A phenylalanine in a loop of the target, dephospho-CoA kinase from Bacilli, lay between two helices of a 66-residue minibinder in the starting model. All structures and binding changes described here were computational predictions, not experimental observations.

Target sequence: MKIIGFAGLSESGKSYCGKYLEEQHQIPRVKIVRFIEQCRKEYMNNAISLDEFHDFLYHPTNKFTDFFMDEIISRMKQMYNDHDTIVIESLRNPYLGKYFHEKLRHDFTIVYMDTALDVRVNRESKKINRSFEETLRATYEKDQLKIAQGALEYKKMSDIIYDNNGSSIKLDLFLDELVSQ

Starting binder sequence: GFPSIILYLQAYYDQVLESGKTTPEEVRRFFDDLLRKYGSRFNESELRFVNYAKQEILALAEELQQ

That phenylalanine, target F64, was surrounded by Q10 and Y13 from binder helix 1 and by F49, Y52, A53, E56 and I57 from helix 3. The beginning of helix 1 lay against target M44, while binder R48 formed salt bridges with target E42 and E71. Each candidate was made by mutating the best design so far.

The first candidate, F49H in helix 3, was far inferior by the score. Binder F49 had rested against target F64, F67 and F68, whereas the mutant could not be placed reliably. A smaller, more polar histidine probably suited this aromatic cluster poorly, and the starting design was retained.

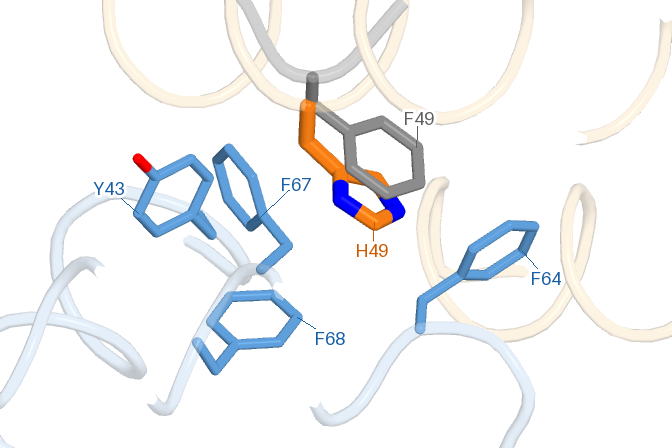
Binder F49H beside target Y43, F64, F67 and F68, with the old side chain in gray, the new one in orange and target residues in blue. Here and below, any dashes link polar atoms that lie close in one sampled model; the text goes by what most predictions agree on, which may be fewer bonds.

Combining P3A in helix 1 with F49Y strengthened the modelled interaction. Binder A3 still touched target M44, and Y49 kept the aromatic cluster. Binder I6 and Q10 gained contact with target F56, while binder F2 moved from target M44, I48 and F56 to Y43. Removing the rigid proline may have let helix 1 settle differently, but neither mutation could be credited alone. Both were carried forward.

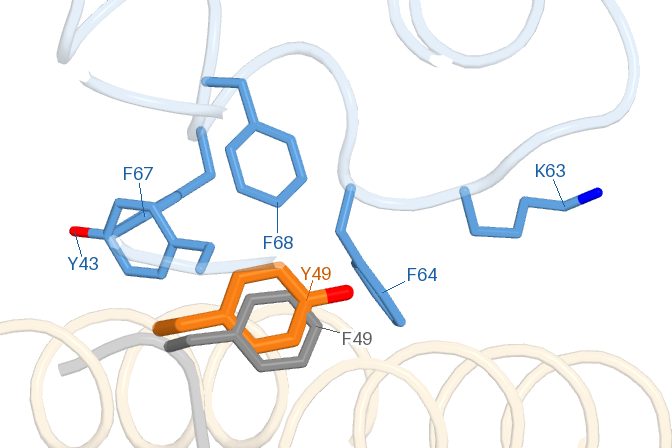
Binder F49Y with target Y43, K63, F64, F67 and F68.

A candidate carrying Q10I and Y13V in helix 1 was predicted to bind much more weakly and was dropped. Binder Q10 had touched target F56 and F64 and hydrogen-bonded to the K63 backbone, while binder Y13 lay against target K63 and F64. The mutant had no dependable pose. Isoleucine cannot make that hydrogen bond and valine has less reach than tyrosine, so either could have contributed.

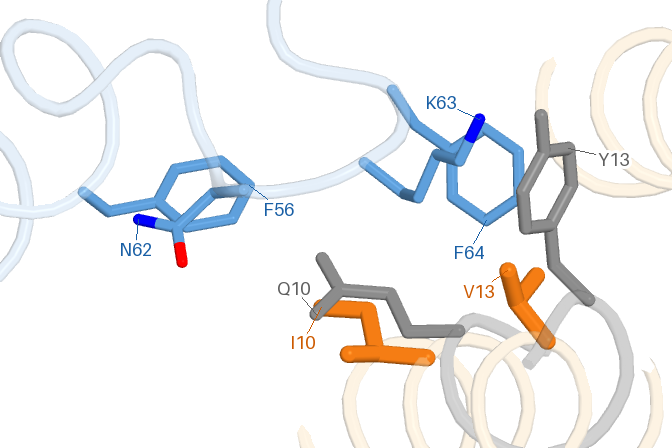
Binder Q10I and Y13V with target F56, N62, K63 and F64.

N51D in helix 3 left predicted binding essentially unchanged. Neither asparagine nor aspartate made a persistent target contact, which probably explained why the added charge was tolerated. The mutation was not adopted.

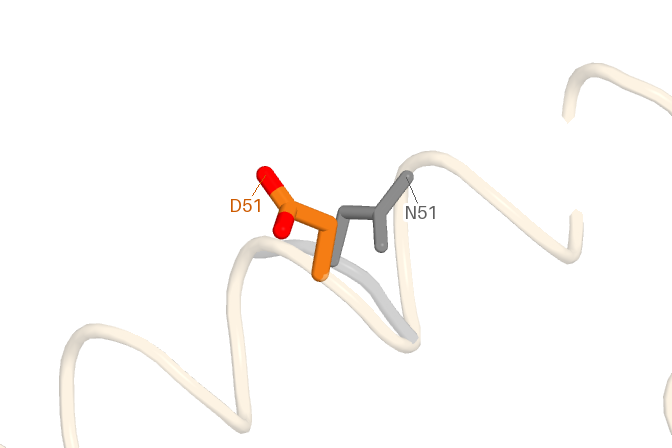
Binder N51D, with no target residue close enough to be drawn.

With L9F in helix 1, the modelled interaction became weaker. Both side chains only grazed target F64, and binder Q10 lost its contact with target F56. The larger ring may have disturbed neighboring packing without adding any of its own, and L9 was kept.

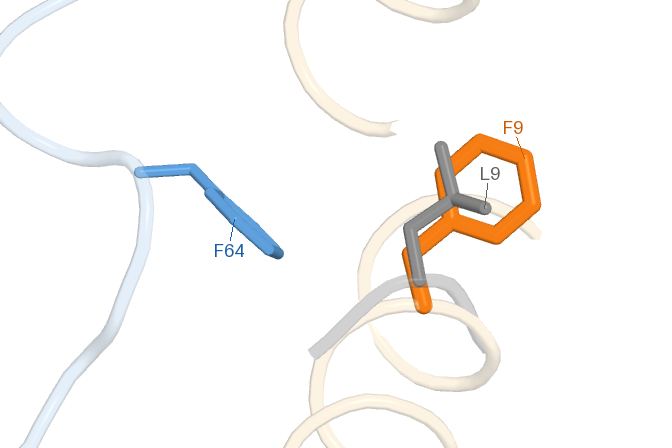
Binder L9F near target F64.

The R48H candidate, altered in helix 3, was inferior by the score and was set aside. Histidine preserved contact with target F67 but lost the salt bridge to target E71. Binder F2 and Q10 also parted from target Y43 and F56, respectively, although Q10 gained target N62. The long, charged arginine thus seemed worthwhile despite lying near the similarly charged target R75.

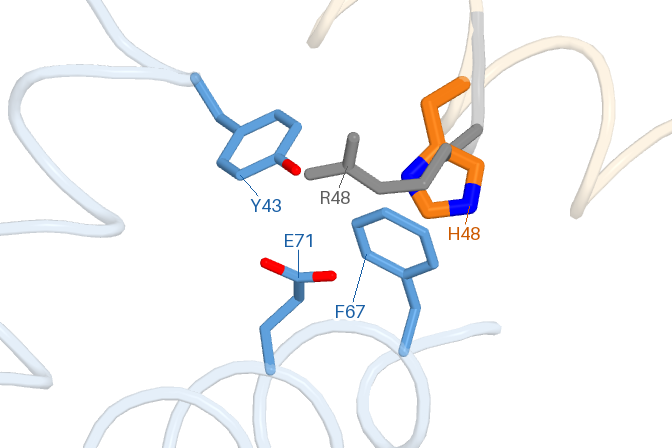
Binder R48H with target Y43, F67 and E71.

L7F in helix 1 gave a candidate predicted to bind more tightly. Leucine had made no lasting target contact, whereas phenylalanine reached target F56, and binder Y52 gained contact with target D66. The ring plausibly extended the hydrophobic interface by meeting an aromatic partner. This became the best design so far.

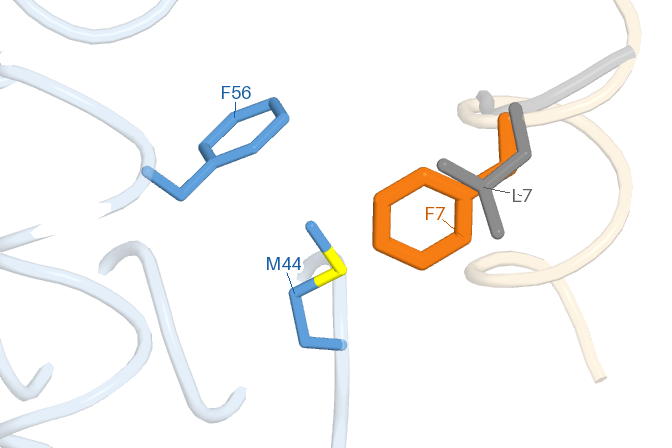
Binder L7F with target M44 and F56.

Together, A3I and Y13L in helix 1 made the modelled interaction much weaker, and neither was kept. Binder I3 touched target A47 instead of M44, while L13 retained tyrosine's partners, target K63 and F64. Elsewhere, binder I6 lost target Y43, binder Q10 lost target F56, and binder Y52 lost a hydrogen bond to target D66. Added bulk at position 3 may have displaced the helix, but the mutations' effects were not separated.

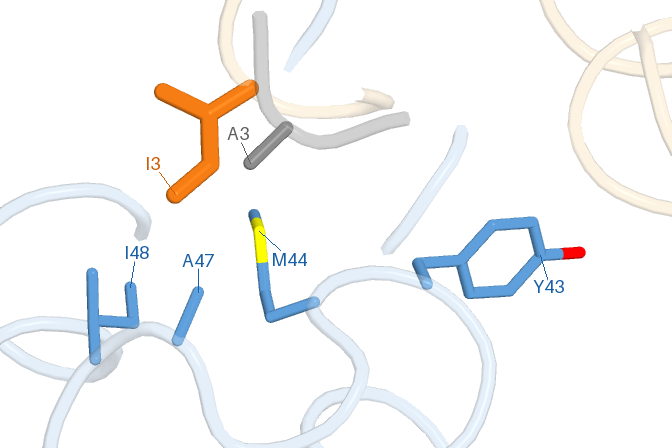
Binder A3I with target Y43, M44, A47 and I48.

The reversion Y49F was about equal by the score. Both rings contacted target F64, F67 and F68; binder Q10 gained target F64, while binder Y52 lost its contacts with target D66. The hydroxyl therefore appeared dispensable, hinting that P3A had mattered more in the earlier pair. Y49 remained in place.

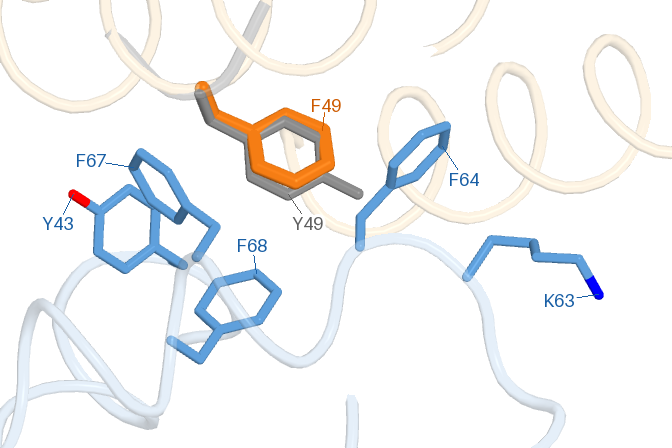
Binder Y49F with target Y43, K63, F64, F67 and F68.

Predicted binding became far weaker with A3F. Alanine had sat against target M44, but phenylalanine found no steady partner. Binder F2 and I6 lost target Y43, and binder R48 lost target F67, although new hydrogen bonds formed to target E42 and Y43. Position 3 apparently had too little room for a large side chain, consistent with the candidate containing A3I. Alanine was retained.

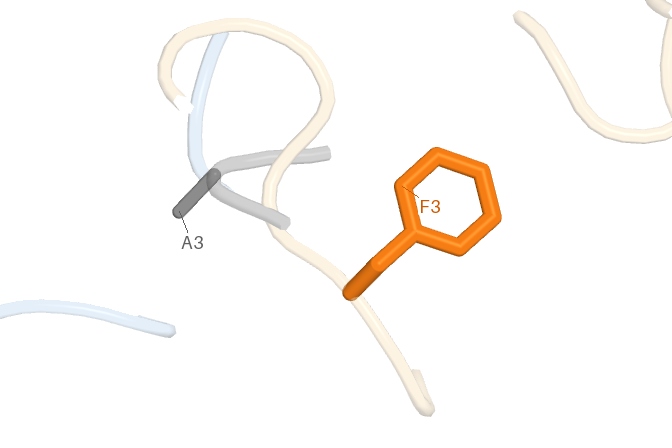
Binder A3F, with the old binder laid onto the new pose and no target residue close enough to be drawn.

The candidate with F2K and D14A in helix 1 was far inferior by the score and was discarded. Binder F2 had leaned on target Y43 and binder D14 had brushed target K63, but neither replacement held a target contact. Binder Y52 also lost its packing against target D66. Trading a ring for a charge, or removing an acid near a lysine, could each have been costly.

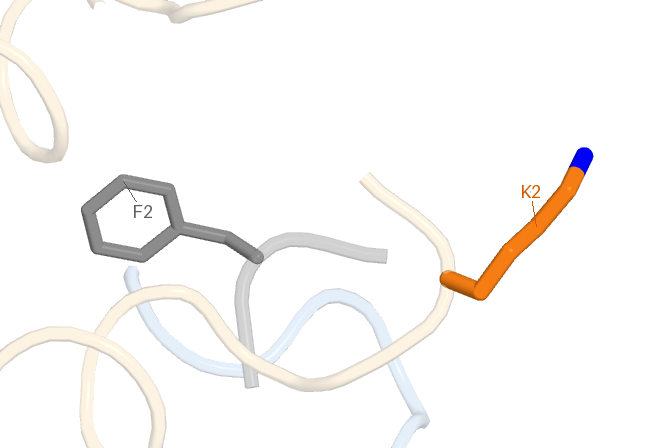
Binder F2K, with the old binder superimposed on the new pose and no target residue near enough to show.

F2M alone weakened the modelled interaction. Methionine made only marginal contact with target Y43, and binder A3 lost target M44. A flexible hydrophobic chain seemed an incomplete substitute for the flat ring, and F2 stayed.

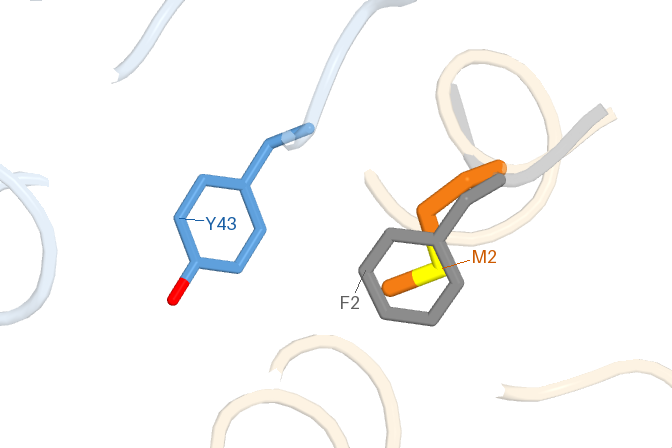
Binder F2M near target Y43.

F7Y made no appreciable difference to predicted binding and was not carried forward. Tyrosine met target F56 as phenylalanine had, suggesting that the ring supplied the useful contact and the hydroxyl was merely tolerated.

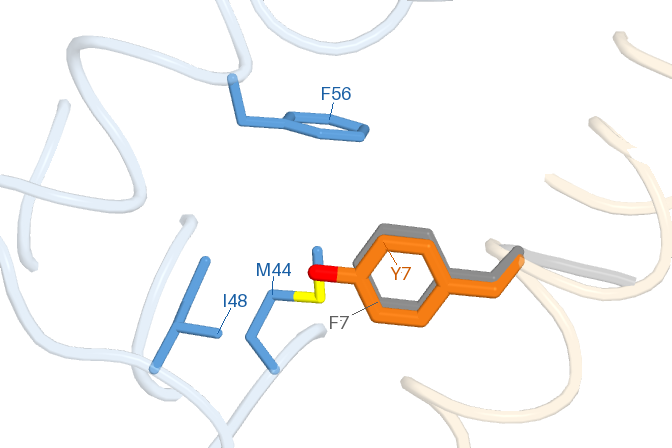
Binder F7Y with target M44, I48 and F56.

The Q10N candidate was superior by the score and became the best design so far. The shorter amide kept the hydrogen bond to the target K63 backbone and the contact with N62, but exchanged packing against target F56 and K63 for F64. Binder D14 gained a salt bridge to target K63, although binder Y52 lost its hydrogen bond to target D66. Asparagine may have allowed a closer fit between helix 1 and the target loop.

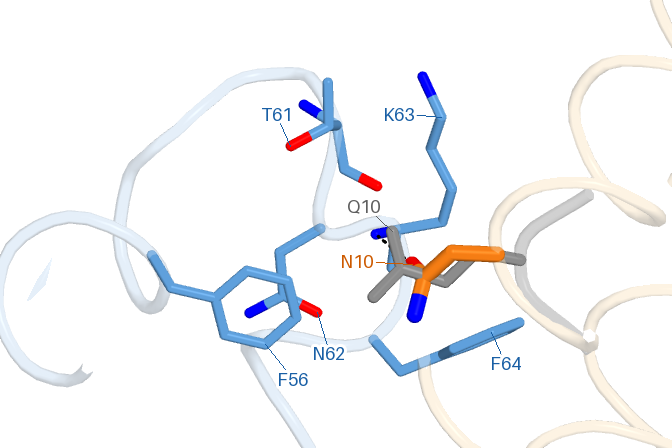
Binder Q10N with target F56, T61, N62, K63 and F64.

Pairing I6V in helix 1 with Y49A in helix 3 produced a candidate predicted to bind much more weakly, which was rejected. Valine kept target M44 and F56 but lost Y43. Alanine touched target Y43 and F67 but no longer reached F64 or F68. Both mutations removed hydrophobic bulk and probably left gaps, though their shares of the loss were unresolved.

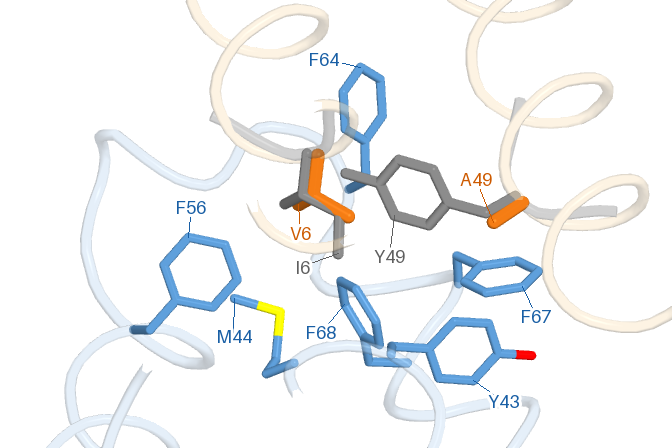
Binder I6V and Y49A with target Y43, M44, F56, F64, F67 and F68.

With F7Y and Y13W together, the modelled interaction grew weaker, and neither was adopted. Binder Y7 still contacted target M44 and F56, binder W13 still contacted target K63 and F64, and binder N10 added packing against target K63. These contacts did not explain the decline. Because F7Y had been neutral before Q10N was introduced, the bulkier tryptophan was the likelier cause.

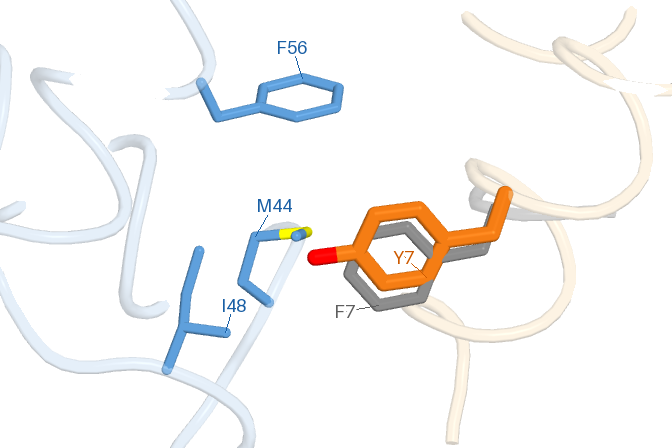
Binder F7Y beside target M44, I48 and F56.

The best design overall carried P3A, L7F, Q10N and F49Y. It was far superior to the starting design by the score, and its interface was predicted with confidence.

Final binder sequence: GFASIIFYLNAYYDQVLESGKTTPEEVRRFFDDLLRKYGSRFNESELRYVNYAKQEILALAEELQQ

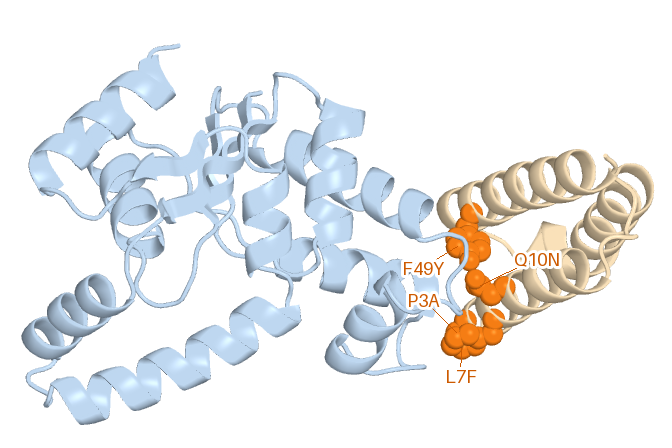
The whole final complex, with the target in pale blue, the binder in pale orange and side chains that differ from the start as orange spheres.

Overall, the predictions favored a binder that covered the target's aromatic surface with closely fitted side chains. On helix 3, this meant phenylalanine or tyrosine at position 49 against target F64, F67 and F68, and arginine at 48 paired with target E71. Binder Y52, A53, E56 and I57 also enclosed target F64, and binder S45 hydrogen-bonded to target E42, but these were never varied.

On helix 1, the predictions favored phenylalanine at position 2 against target Y43, a small alanine at 3 beside target M44, and phenylalanine or tyrosine at 7 against target F56. A short amide was preferred at 10, bonded to the target K63 backbone. Support for binder I6, Y13 and D14 came only from paired mutations and was less certain. The changes to avoid were added bulk at binder positions 3 and 9, loss of the ring at 2, and histidine at 48 or 49.